Designing an antibody Fv against a Bacteroidales DUF3791 domain-containing protein

This site posed a problem of mixed chemistry: exposed leucines and aromatic rings lay among charged side chains and backbone polar groups. An antibody had to cover the greasy patches while accommodating their polar neighbours. The target was a DUF3791 domain-containing protein from Bacteroidales, possibly a single domain of it.

Target sequence: MSVQRKPDMQHLPPDIDRILLGGRIGIIANAIAGKLDIDSVRALELFYESETCKHLHDKTTGLYLFGDLYIAEEFLQELQKRQ

Starting Fv: VH: EVQLVQSGPELKKPGASVKVSCKASGYNFLVYRMNWVRQAPGQGLEWMGWIDTYSGTPTYADDFKGRFVFSLDTSVSTAYLQISSLKAEDTAVYYCERFDNPGNWGQGTLVTVSS VL: DIQVTQSPSSLSASVGDRVTITCITSTDVAKRLNWYQQKPGKVPKLLISGASTLQPGVPSRFSGSGSGTDFTLTISSLQPEDVATYYCLQIYDYVLTFGQGTKVEIK

Predicted complex (target, then binder):
């Protein structure tokens, strides 16, 4: 019987990056809602469907290292390009 | 045109507190995170953490969780670093740095902690 | 935290020599690594962003390469004004990490 004293994948706390990113998305969606003058839930839905959100979750892009308002503005530029 | 201007040097005794300011100009303060970096005399650069200037949410590196507090006054585009219960090993130059390209640095603030 | 090991810790070279500084990260950071120069008594200055992008105003003798875990800063022909300490910074993870620095001297 091998009992590990150190954390393993099953006993580790949630990834702090994902917890913090979840909170950021709420803030970003509220900024988007304010700028578009729409409901926050609708802004959140639009953001989740976006390439900006995809890039935010992709650490190789580096987007998640930028401020929340920067990311909201990136989304707004993406939205303007969609017909 | 982007400038980060920090407050002047500080001489403090152990146990005191210090608050370093970093006033930003030439860009939209709310769009970019503000980083804090420490350099003890003769030592390398240490990333202390950052603060999101829109949300006010700080993130600290492990060694800086506790006595170090980042804060903002967005009405004057200023970020602050407060260090409480100062120790001799807190003697260092403290830089603010705007995260992203091109990487604008403040001029640094020397904090000296001695008896 | 991602560990960043920079080598060598110091070097001394002649004017005109090719200088190579290496950073190795403990995990894959893609191209998310910056290089900084700090001349004596000065604030740090960004030289190279994203492993290989030379910043405006930086002399072309500076170059960066690498991806993943192995990164290199090269000075093709060392000049007297290049005397400085050079740092890499991984900008991939939630917690950013500087390398320990490489002090470059002439002679």
């Amino acid at each position: 019987m091998s009992v590990q004293r150190k954390p393993d994948m099953q006993h580790l706390p949630p990834d702090i990056d994902r917890i913090l990113l979840g909170g950021r998305i709420g803030i970003i969606a509220n900024a988007i809602a304010g700028k578009l003058d729409i409901d926050s839930v609708r802004a959140l839905e639009l953001f989740y469907e976006s390439e900006t959100c995809k890039h935010l979750h992709d650490k190789t892009t580096g987007l998640y290292l930028f401020g929340d308002l920067y990311i909201a503005e990136e989304f707004l530029q993406e939205l303007q390009k969609r017909q | 045109e982007v400038q980060l201007v920090q407050s002047g040097p500080e001489l403090k005794k152990p146990g005191a507190s210090v608050k370093v300011s970093c006033k930003a100009s030439g860009y939209n303060f709310l769009v970019y995170r503000m980083n804090w970096v420490r350099q003890a005399p003769g030592q390398g650069l240490e990333w202390m953490g950052w603060i999101d200037t829109y949300s006010g949410t700080p993130t600290y590196a492990d060694d800086f969780k506790g006595r170090f507090v980042f804060s903002l006054d967005t009405s004057v585009s200023t970020a602050y670093l407060q260090i409480s219960s100062l120790k001799a090993e807190d003697t260092a130059v403290y830089y603010c740095e705007r995260f992203d390209n091109p990487g604008n640095w403040g001029q640094g603030t020397l904090v000296t902690v001695s008896s | 935290d991602i560990q960043v090991t920079q080598s060598p810790s110091s070097l001394s070279a002649s004017v005109g020599d090719r200088v190579t500084i290496t950073c190795i990260t403990s995990t894959d950071v893609a191209k998310r690594l910056n290089w900084y120069q700090q001349k004596p008594g000065k604030v740090p200055k960004l030289l190279i962003s994203g492993a290989s992008t030379l910043q405006p105003g930086v002399p072309s003798r500076f170059s960066g390469s690498g991806s993943g875990t192995d990164f290199t800063l090269t000075i093709s022909s060392l000049q007297p004004e290049d005397v400085a300490t050079y740092y890499c910074l991984q900008i991939y993870d939630y917690v950013l990490t500087f390398g320990q620095g490489t002090k470059v001297e002439i002679k």

All structures and binding changes here came from computation on predicted interfaces, and none was measured. H: and L: mark the antibody's heavy and light chains, each numbered sequentially, and unprefixed residues belong to the target. The parent sequence means the best design at that point.

1. L:R32S replaced a CDR-L1 arginine that rested against Thr60 and Gly62. The mutant outperformed the starting design in silico by a wide margin and became the parent sequence. Serine only grazed Lys59, and L:Ile91 gained packing on Leu65, although contacts from H:Asp100 and L:Ala30 and the L:Asp93 salt bridge to Lys59 dropped away. Removing a bulky cation near Lys59 may have let the loops settle better.

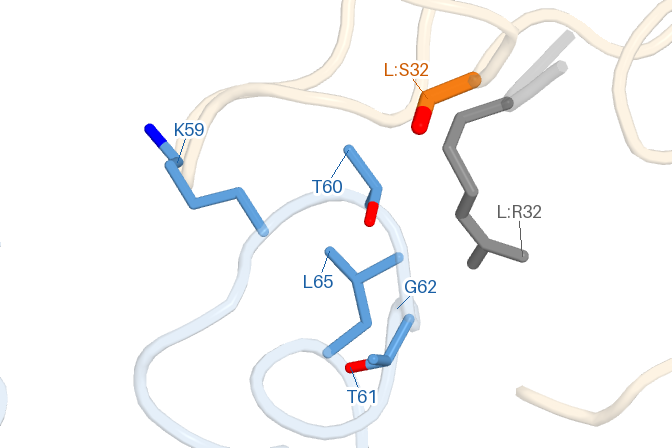
L:R32S near Lys59, Thr60 and Gly62, with the old side chain gray, the new one orange and target residues blue. Throughout, dashed lines are the polar contacts of just the one model drawn; some don't hold up in repeat predictions, and the text doesn't count them.

2. H:Y32K + L:L96G changed a tyrosine that packed on Tyr70 and a leucine that brushed Leu65. The predicted effect was strongly negative, and the parent was kept. No reliable pose emerged. Losing either aromatic packing or CDR-L3 bulk could have been responsible.

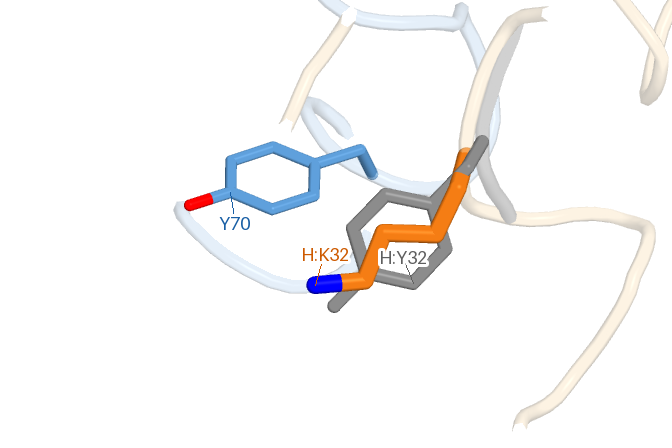
H:Y32K beside Tyr70, overlaid on the parent's pose.

3. H:R33N altered an arginine that lay along Leu65, Phe66 and Gly67 and hydrogen-bonded to the Leu65 backbone, close to the positive Arg24. This substitution was predicted to stabilize the complex and was carried forward. Asparagine kept the hydrogen bond, and L:Tyr94 gained a backbone hydrogen bond to Tyr64, while L:Ile91 lost its packing on Leu65. Relief of repulsion from Arg24 plausibly outweighed the reduced packing.

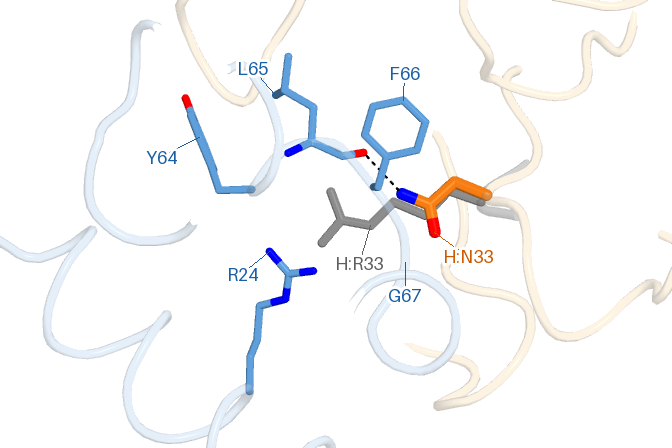
H:R33N with Arg24, Leu65, Phe66 and Gly67.

4. H:N28E + H:N33A replaced one asparagine that skimmed Glu73 and another that bonded to the Leu65 backbone. The prediction was essentially unchanged, so the parent stayed. H:Glu28 made no lasting contact and H:Ala33 hardly reached Gly67, but L:Tyr94 picked up a hydrogen bond to the Leu65 backbone, and H:Trp50 shifted from Leu65 to Phe66. Being small and uncharged may have mattered more at H:33 than the hydrogen bond did.

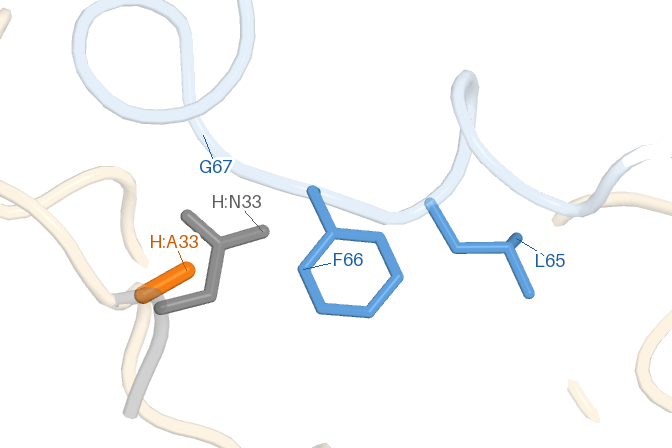
H:N33A beside Leu65, Phe66 and Gly67.

5. H:V31D + L:Y94P exchanged a valine packed on Leu69 and Tyr70, and a tyrosine that met Tyr64 through packing and a backbone hydrogen bond. The mutant underperformed badly in silico and was dropped. It had no trustworthy pose. Aspartate would put charge on a hydrophobic patch, while proline lacks a backbone NH and constrains the loop, so either could have done the damage.

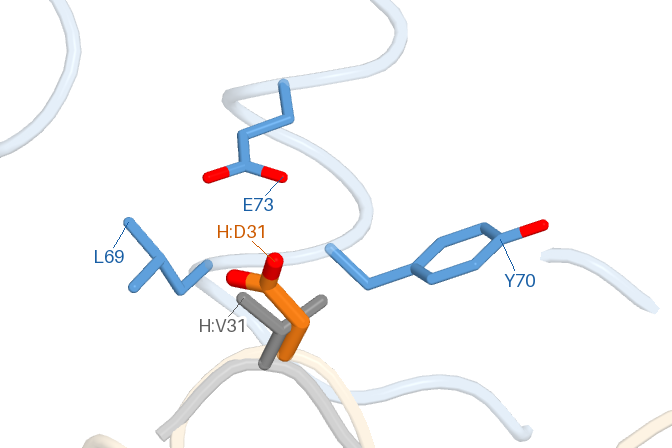
H:V31D near Leu69, Tyr70 and Glu73, overlaid on the parent's pose.

6. L:Y94V changed that same Tyr64-contacting tyrosine on its own. The predicted effect was neutral, and the parent was retained. Valine still packed on Tyr64, without the backbone hydrogen bond, suggesting that a modest hydrophobic side chain sufficed here.

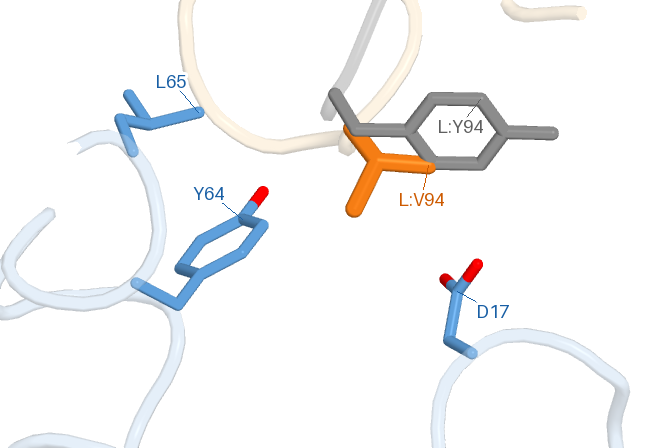
L:Y94V with Asp17, Tyr64 and Leu65.

7. H:Y54M + H:D100T replaced a tyrosine nestled against Ile27, Ala31 and Leu69, and an aspartate at the fringe of Phe66. The pair was predicted to destabilize the complex severely and was not kept. The antibody could not be placed with confidence. The tyrosine had more packing to lose, but this mutant could not separate the two effects.

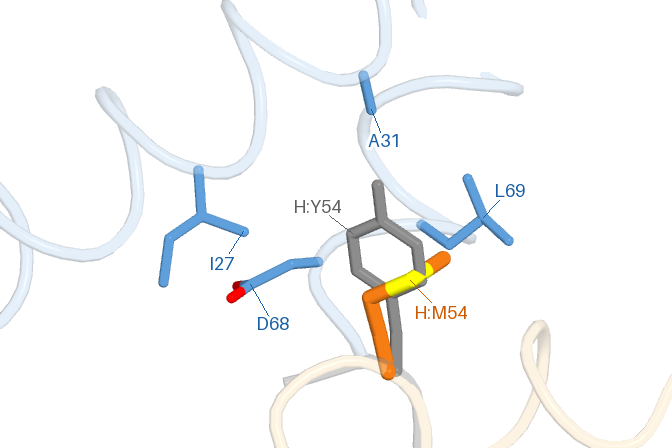
H:Y54M among Ile27, Ala31 and Leu69, overlaid on the parent's pose.

8. H:W50V shrank a tryptophan that lay against Leu65. It underperformed in silico, leaving the parent in place. Valine held no stable target contact, although H:Asn33 gained a hydrogen bond to the Gly67 backbone. The small side chain probably left this part of the interface underfilled.

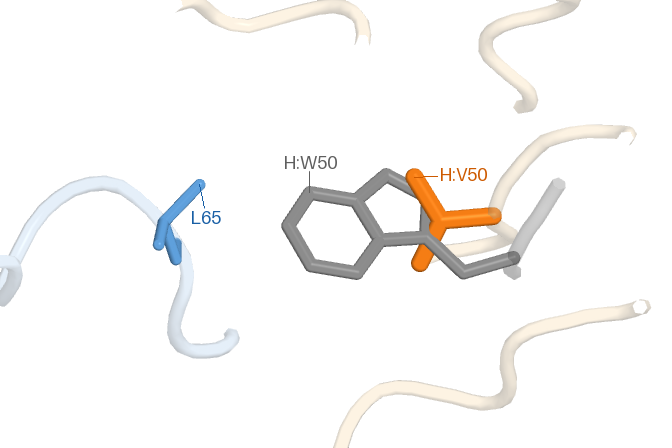
H:W50V beside Leu65.

9. H:V31F enlarged the valine that sat on Leu69 and Tyr70. The predicted effect was sharply negative, and the substitution was discarded. Yet phenylalanine kept both partners, reached Glu73 and made a backbone hydrogen bond with Gly67, while H:Leu30, H:Tyr32 and L:Ile91 gained packing. These contacts did not explain the loss, though the ring may have forced a strained fit.

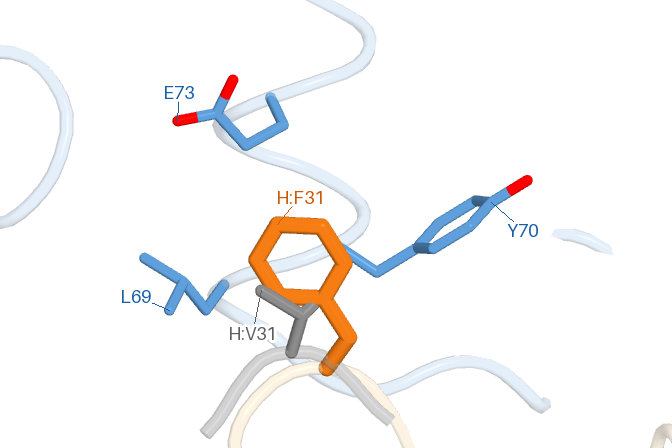
H:V31F with Leu69, Tyr70 and Glu73.

10. H:D52E lengthened an aspartate that packed on Gly67 and hydrogen-bonded to the Asp68 backbone, despite their like charges. The mutant fell far below the parent in silico and was set aside. Glutamate formed a salt bridge with Arg24, and L:Ile91 gained contacts with Tyr64 and Leu65. However, the Gly67 packing and Asp68 hydrogen bond vanished while the repulsion remained, so aspartate's shorter reach was probably important.

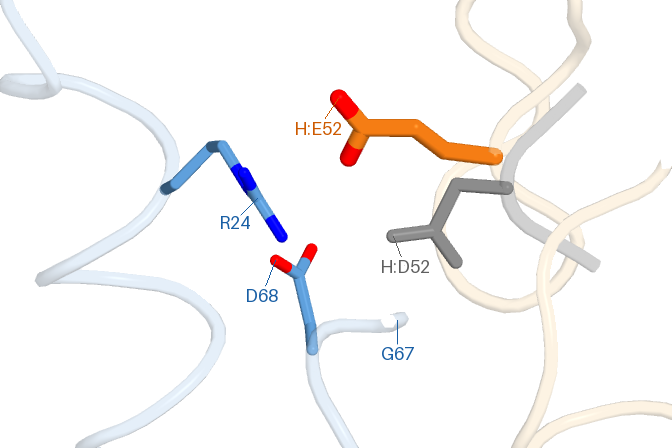
H:D52E with Arg24, Gly67 and Asp68.

11. H:V31L put leucine in place of the valine on Leu69 and Tyr70. This was predicted to destabilize the complex, so valine stayed. Leucine touched the same residues, leaving no obvious lost contact to blame. Together with the phenylalanine result, this suggested a preference for a compact, beta-branched side chain.

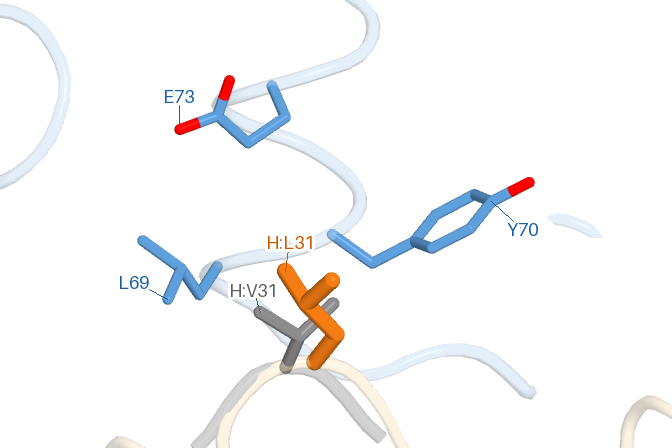
H:V31L with Leu69, Tyr70 and Glu73.

12. H:Y54M, now alone, replaced the tyrosine against Ile27, Ala31 and Leu69. The predicted effect was heavily negative, and the parent stood. Again no dependable pose formed, so this substitution was enough to reproduce the outcome of mutant 7. Flexible methionine apparently could not replace a broad, rigid ring on this helical surface.

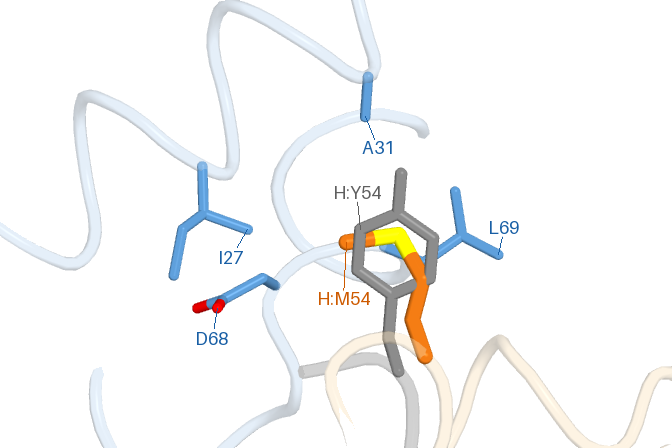
H:Y54M near Ile27, Ala31, Asp68 and Leu69, overlaid on the parent's pose.

13. H:F99W + L:A30P changed a phenylalanine packed on Leu65 and Phe66, and an alanine just within reach of Thr60. The mutant outperformed the parent in silico and took its place. Tryptophan kept both partners, and proline packed properly on Thr60. A broader ring, a stiffer CDR-L1 or both may have helped, but neither substitution was tested alone.

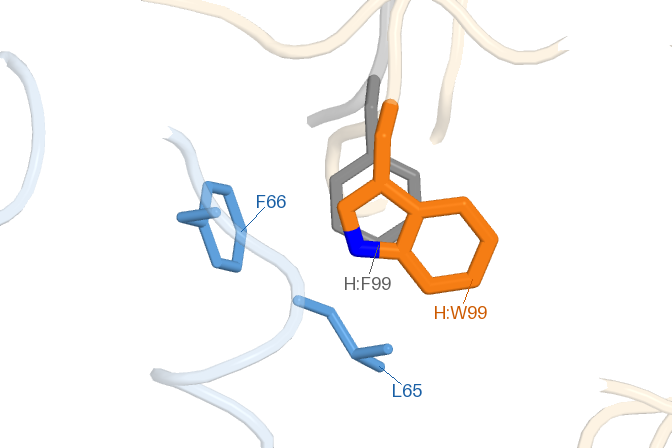
H:F99W against Leu65 and Phe66.

14. L:D93E extended an aspartate near Asp17 that, in this parent, formed a salt bridge with Lys59 and a backbone hydrogen bond to Tyr64. Predicted binding stayed about level, and aspartate was kept. Glutamate preserved both bonds and no longer sat close to Asp17, so either acid seemed to serve.

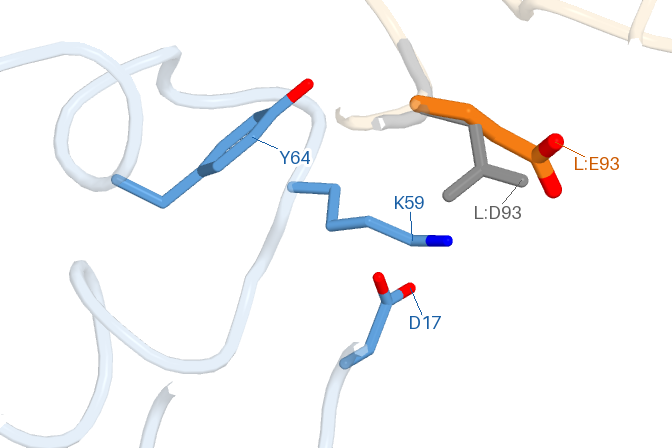
L:D93E with Asp17, Lys59 and Tyr64.

15. H:W50Y replaced the tryptophan, which by now packed on both Tyr64 and Leu65. The mutant matched the parent in silico and was not adopted. Tyrosine made no persistent target contact, and the L:Asp93 salt bridge and H:Asp52 packing on Asp68 were lost. Since valine had also lost contact but fared worse, aromatic bulk may have mattered for supporting the neighbouring loops.

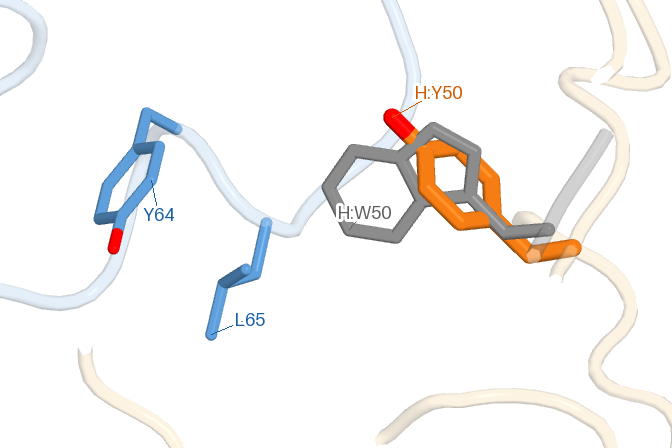
H:W50Y near Tyr64 and Leu65.

The best design overall was mutant 13, carrying H:R33N + H:F99W + L:A30P + L:R32S. It far outperformed the starting Fv in silico, with a confidently predicted interface.

Final Fv: VH: EVQLVQSGPELKKPGASVKVSCKASGYNFLVYNMNWVRQAPGQGLEWMGWIDTYSGTPTYADDFKGRFVFSLDTSVSTAYLQISSLKAEDTAVYYCERWDNPGNWGQGTLVTVSS VL: DIQVTQSPSSLSASVGDRVTITCITSTDVPKSLNWYQQKPGKVPKLLISGASTLQPGVPSRFSGSGSGTDFTLTISSLQPEDVATYYCLQIYDYVLTFGQGTKVEIK

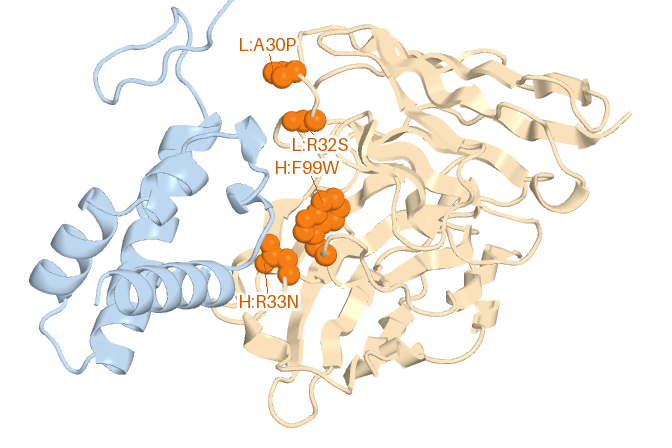
The final complex, with the target pale blue, the binder pale orange and side chains that differ from the start as orange spheres.

For this target, the predictions favored close-fitting coverage of the stretch from Tyr64 to Tyr70 and the neighbouring helical patch. That meant tyrosine at H:54 against Ile27, Ala31 and Leu69, compact valine at H:31 on Leu69 and Tyr70, and short aspartate at H:52 for the Asp68 backbone. Aromatic rings suited H:50 and H:99 around Leu65 and Phe66, with H:Trp99 favored in combination with L:Pro30 on Thr60. H:Tyr32 covered Tyr70 but was never changed alone.

Small, uncharged residues were favored over arginine at H:33 and L:32, near Arg24 and Lys59 respectively. CDR-L3 held Tyr64 through backbone hydrogen bonds and accepted either acid at L:93 and tyrosine or valine at L:94. The predictions argued against enlarging H:31, lengthening H:52, or giving up the ring at H:50 or H:54, even where a mutant gained new contacts.